# Fitting a nanobody to a cupin

How can one binder cover greasy side chains while accommodating the charges beside them? This site on a cupin from Reichenbachiella poses that problem, with valines, leucines and isoleucine lying among lysines, arginine and glutamates.

Target sequence: MKTAINQAIWTELLESDKPVVKVIEKSENLRILGIGLKQGVILTEHQTPYVTKLVLVEGEVEYEQGETKYLLRKFDELDIPVNIKHQVTSLSNSLFVLIQELSTDK

Starting nanobody: QVQLQESGGGLVQPGGSLRLSCAASGDTSDIILSGWYRQSPGKQRELVATIDNDGNADHVYSVKGRFTISRENAKNAWYLQMNSLKPEDTGVYYCHADPFFSPRSWGQGTQVTVSS

Numbering is sequential along each chain, without an antibody scheme. All structures and binding outcomes here are computed, not measured. Each candidate is made from and compared with the current lead, initially the starting nanobody.

## Candidate 1

In the binder's CDR3 loop, Phe100 contacts target Val21, Leu33, Ile35, Leu43 and Leu98, while Phe101 meets target Leu43 and His46. What follows from changing phenylalanines 100 and 101 to asparagine?

Prediction: Computed affinity falls sharply, and no reliable binding arrangement emerges. Small amides probably cover this hydrophobic patch poorly, though the two edits cannot be separated.

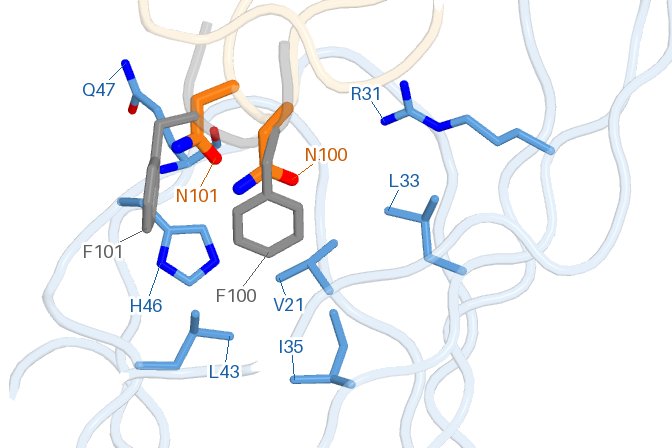
Phenylalanines 100 and 101 (gray) to asparagine (orange), with target residues including Val21, Leu43 and His46 (blue). These views use one predicted model apiece and draw its polar contacts as dashes; the description keeps to bonds found in a majority of the models.

## Candidate 2

Binder Leu33, in CDR1, rests against target Val23 and Lys26. How does leucine 33 to arginine fare?

Prediction: It greatly underperforms in silico and cannot be placed confidently. Arginine plausibly sacrifices nonpolar packing while bringing positive charge toward target Lys26.

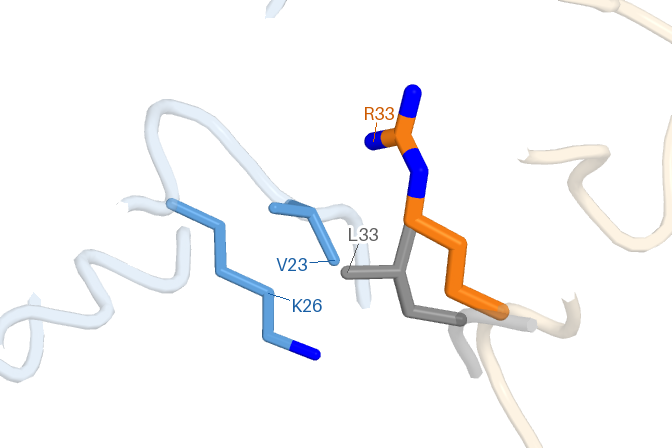
Leucine 33 to arginine, with target Val23 and Lys26.

## Candidate 3

Binder Asp54 (CDR2) forms a salt bridge with target Lys22, and Asp98 (CDR3) with target Lys26 and Arg31. What about aspartate 54 to leucine plus aspartate 98 to serine?

Prediction: By the model, binding is far less likely, with no dependable complex. Losing partners for the target's positive charges is a likely cause, though either edit could dominate.

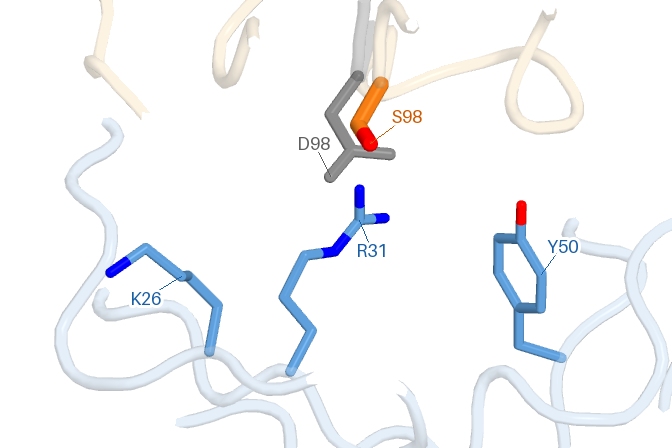
Aspartate 98 to serine, with target Lys26, Arg31 and Tyr50.

## Candidate 4

Binder Ser34 (CDR1) has no steady contact, while Phe101 touches target Leu43 and His46. What do serine 34 to threonine and phenylalanine 101 to leucine do?

Prediction: Modelled affinity rises, making this the current lead. Leu101 keeps both contacts. Binder Asp52 replaces Ile32 against target Val23, and binder Tyr37 and His96 lose hydrogen bonds to target Lys26. An aromatic ring seems unnecessary at 101, but the contacts neither explain the gain nor assign it to one edit.

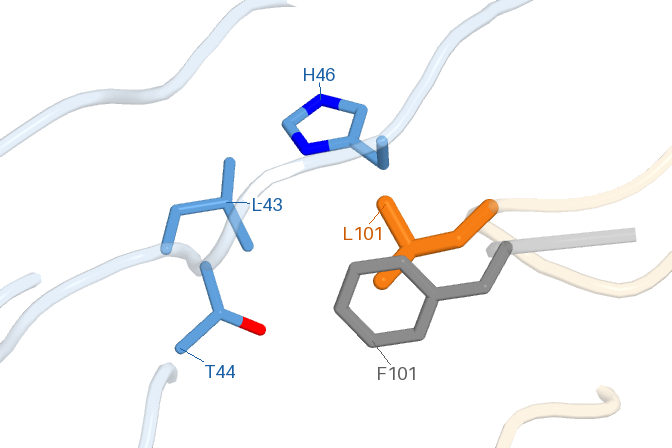
Phenylalanine 101 to leucine, with target Leu43, Thr44 and His46.

## Candidate 5

Binder Leu33 now leans on target Lys26, and Arg104 (CDR3) has a backbone hydrogen bond with target Tyr50. What comes of leucine 33 to tyrosine with arginine 104 to valine?

Prediction: The pair underperforms badly in silico, leaving its placement uncertain. Tyrosine may crowd the interface, or branched valine may distort CDR3.

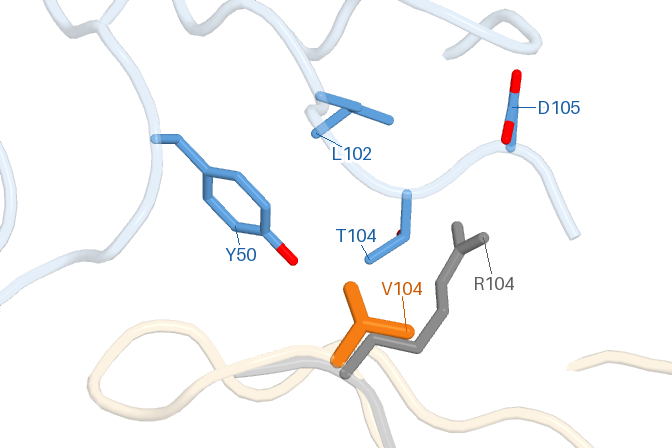
Arginine 104 to valine, with target Tyr50, Leu102 and Asp105.

## Candidate 6

In CDR2, Asp52 touches target Val23 and Asn56 lacks a steady partner. How do aspartate 52 to tyrosine and asparagine 56 to aspartate compare?

Prediction: Expected affinity falls, and the binder shifts. Tyr52 meets target Val23, Lys26 and Arg31. Binder Asp56 and Asp54 pair with target Lys26, and Asp98 bonds to target Arg31 and Tyr50. However, binder Asp54, Leu33 and Phe100 leave target Lys22, Lys26 and Leu43, respectively. The new contacts apparently do not repay those losses.

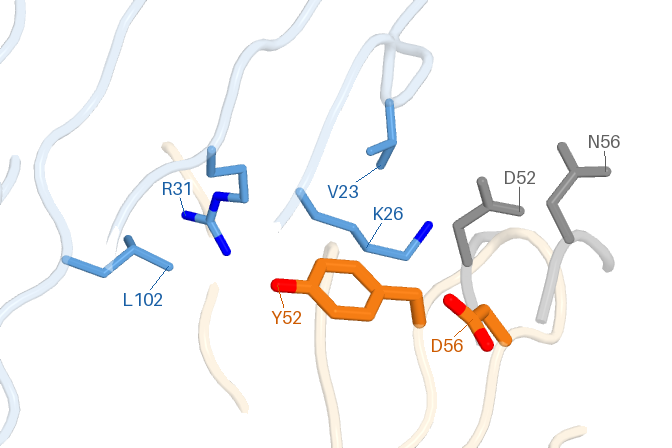
Aspartate 52 to tyrosine and asparagine 56 to aspartate, with target Val23, Lys26 and Arg31.

## Candidate 7

Binder Asp98 only grazes target Arg31, and Arg104 has its backbone bond with target Tyr50. What follows aspartate 98 to asparagine and arginine 104 to leucine?

Prediction: Modelled affinity drops steeply, without a trustworthy structure. Neutralizing an acid beside basic target residues may be costly, although leucine could contribute.

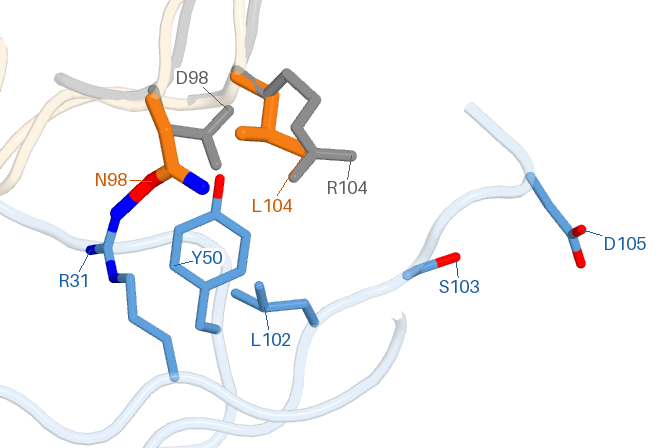
Arginine 104 to leucine and aspartate 98 to asparagine, with target Arg31 and Tyr50.

## Candidate 8

Binder Ile32 (CDR1) lies against target Val21 and Leu33, while Thr50 (CDR2) brushes target Lys26. What about isoleucine 32 to aspartate with threonine 50 to alanine?

Prediction: The model finds binding much less likely and settles on no arrangement. Burying a charge against hydrocarbon is the likelier problem, but neither edit is tested alone.

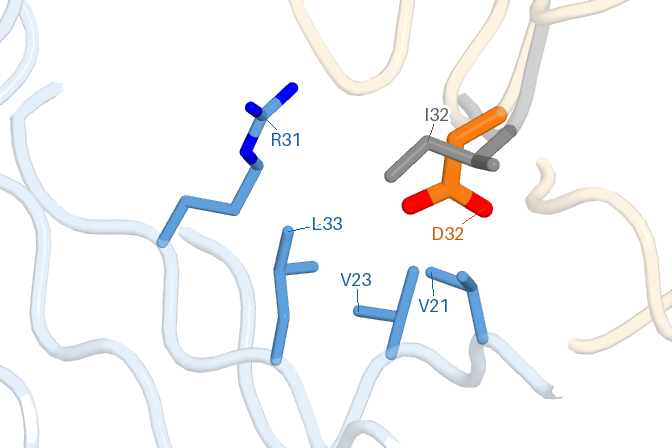
Isoleucine 32 to aspartate, overlaid on the earlier design's pose, with target Val21, Val23 and Leu33.

## Candidate 9

Binder Leu33 contacts target Lys26, and Asp52 contacts target Val23. How does leucine 33 to arginine fare alongside aspartate 52 to glutamate?

Prediction: This candidate falls far behind in silico, with no credible complex. The longer acid fails to rescue arginine, which presumably still faces repulsion from target Lys26.

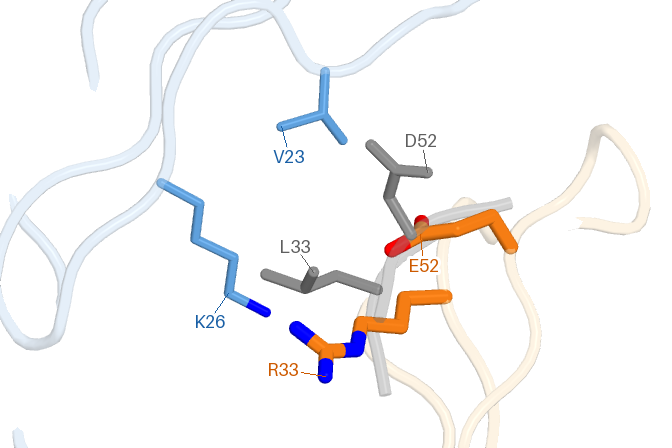
Aspartate 52 to glutamate and leucine 33 to arginine, with target Val23 and Lys26.

## Candidate 10

Binder Asp54 pairs with target Lys22, and Phe100 occupies the hydrophobic patch. What results from aspartate 54 to asparagine plus phenylalanine 100 to methionine?

Prediction: Computed affinity plunges, and the interface is unresolved. The cost may come from the missing charge, from flexible methionine replacing a rigid ring, or both.

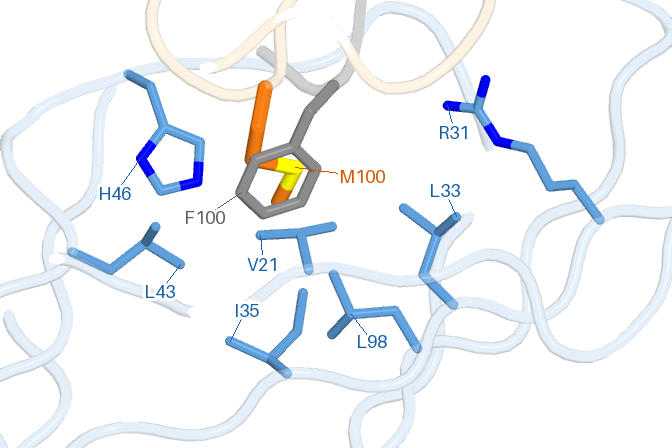
Phenylalanine 100 to methionine, with target Val21, Leu33, Ile35 and Leu98.

## Candidate 11

Binder Asn53 (CDR2) skims target Val21, part of the patch beneath binder Phe100. What do asparagine 53 to leucine and phenylalanine 100 to isoleucine bring?

Prediction: A large fall in expected affinity follows, with no convincing placement. Hydrophobicity alone may not suffice at 100, though the second edit clouds that inference.

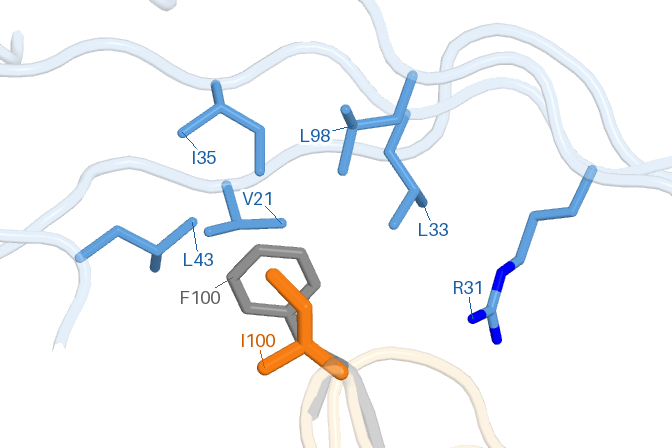
Phenylalanine 100 to isoleucine, with target Val21, Ile35, Leu43 and Leu98.

## Candidate 12

Binder Leu101 sits against target Leu43 and His46. What is the effect of leucine 101 to histidine?

Prediction: The edit underperforms in silico. His101 keeps only target His46, and binder Asp52 leaves target Val23. A polar ring probably suits this spot less than leucine does.

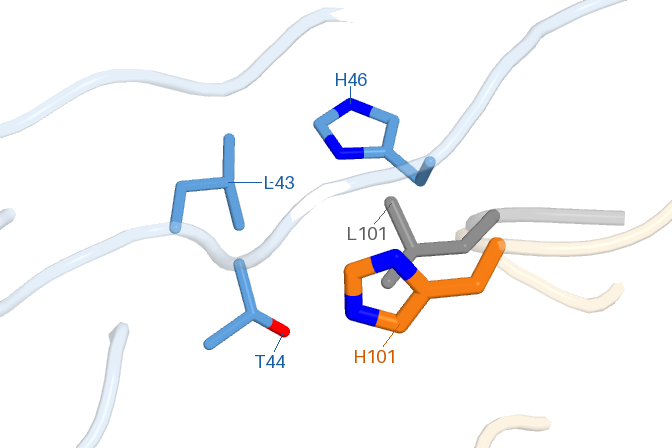
Leucine 101 to histidine, with target Leu43, Thr44 and His46.

## Candidate 13

Binder Arg104 shares a backbone hydrogen bond with target Tyr50. What does arginine 104 to glutamine do?

Prediction: It outperforms in silico and becomes the current lead. Gln104 keeps that bond and adds one to target Lys26. Binder Asp98 regains salt bridges with target Lys26 and Arg31. Binder Ile32 replaces Asp52 on target Val23, while Leu101 leaves target Leu43. A neutral hydrogen-bonding group likely suits these basic surroundings better than another positive charge.

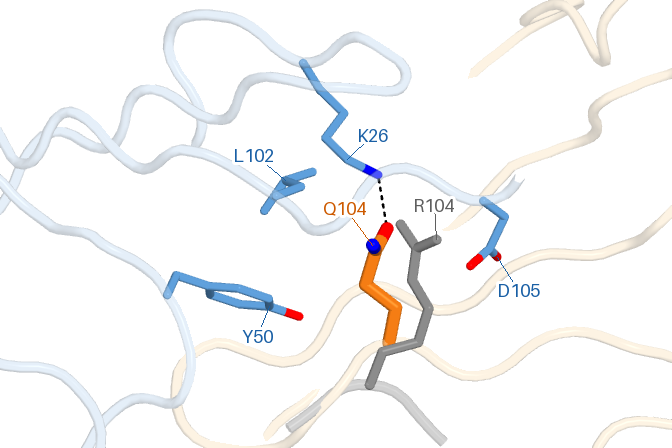
Arginine 104 to glutamine, with target Lys26 and Tyr50.

## Candidate 14

Binder Ala57 (CDR2) makes no lasting contact, and Pro99 (CDR3) has a backbone hydrogen bond with target Arg31. What about alanine 57 to threonine with proline 99 to phenylalanine?

Prediction: Binding is more likely by the model, so both edits enter the current lead. Neither residue gains a contact, but framework Leu47 gains a backbone hydrogen bond with target Glu28, and Phe100 packs against target Leu98. The benefit may be indirect, perhaps through loop shape, and cannot be credited to either edit.

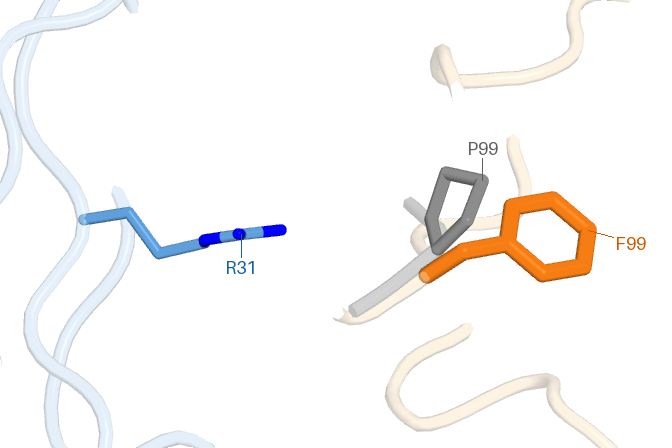
Proline 99 to phenylalanine, with target Arg31.

## Candidate 15

Binder Ile32 touches target Val21 and Val23, and His96 (CDR3) hydrogen-bonds to target Lys26. How do isoleucine 32 to tyrosine and histidine 96 to tryptophan fare?

Prediction: Together they underperform severely in silico, yielding no reliable structure. Either larger ring could crowd the interface, and tryptophan lacks histidine's acceptor nitrogen.

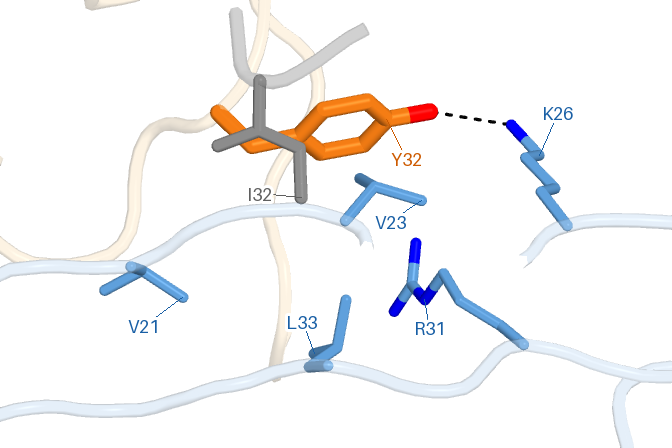
Isoleucine 32 to tyrosine, with target Val21, Val23 and Lys26.

## Candidate 16

With binder Ile32 still against target Val21 and Val23, what does isoleucine 32 to alanine do alone?

Prediction: Modelled affinity falls heavily, and the binder's position becomes uncertain. A methyl group is probably too short to cover the two valines.

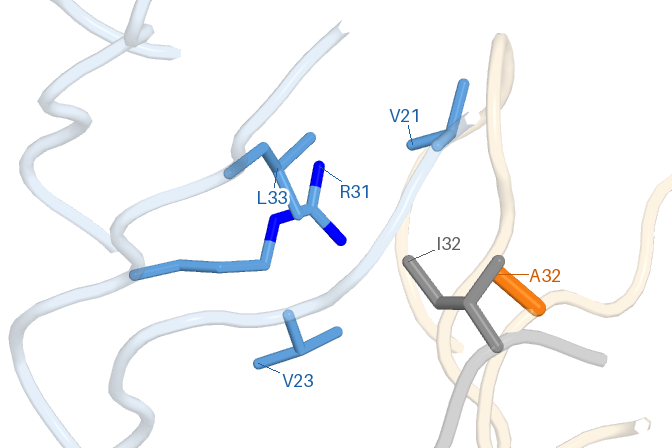
Isoleucine 32 to alanine, with target Val21, Val23 and Leu33.

## Candidate 17

Binder Phe99 and Phe100 both have backbone hydrogen bonds with target Arg31, and Phe100 spans the hydrophobic patch. What follows phenylalanine 99 to proline and phenylalanine 100 to leucine?

Prediction: Binding becomes far less likely by the model. Both backbone bonds persist, but Leu100 packs only against target Val21. Binder Leu47 and His96 lose their bonds to target Glu28 and Lys26. Leucine seems to underfill the patch, although restoring proline may also cost something.

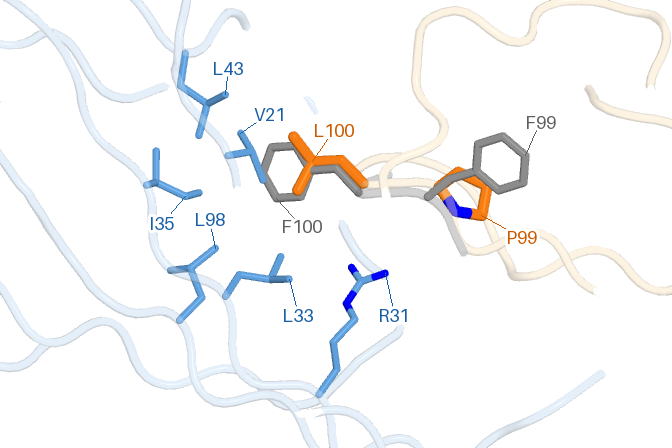
Phenylalanine 100 to leucine and phenylalanine 99 to proline, with target Val21, Arg31 and Ile35.

## What this target wants

Candidate 14 is the best overall, far outperforming the start in silico with a confidently predicted interface. It carries Thr34, Thr57, Phe99, Leu101 and Gln104.

Final sequence: QVQLQESGGGLVQPGGSLRLSCAASGDTSDIILTGWYRQSPGKQRELVATIDNDGNTDHVYSVKGRFTISRENAKNAWYLQMNSLKPEDTGVYYCHADFFLSPQSWGQGTQVTVSS

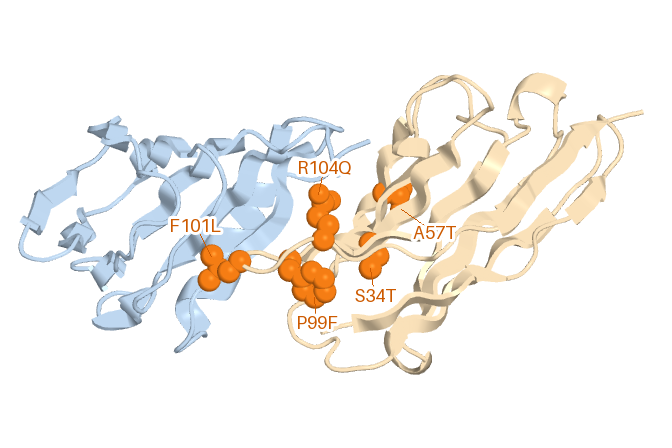
The final complex, target pale blue and binder pale orange, with side chains that differ from the start as orange spheres.

The predictions favor a hydrophobic center, with binder Phe100 spanning target Val21, Leu33, Ile35, Leu43 and Leu98. Aliphatic side chains flank it: binder Ile32 on target Val21 and Val23, binder Leu33 on target Val23 and Lys26, and binder Leu101 by target His46.

Around that center, they favor acids and neutral hydrogen-bonding groups. Binder Asp54 pairs with target Lys22, and Asp98 with target Lys26 and Arg31, while binder His96 and Gln104 also engage that Lys26. Backbone bonds join binder positions 99 and 100 to target Arg31, and position 47 to target Glu28.

Single edits argue against alanine at binder position 32, arginine at 33 or 104, and histidine at 101. Paired edits suggest, less directly, that a design should also avoid replacing Phe100, neutralizing Asp54 or Asp98, or adding salt bridges at the expense of hydrophobic packing.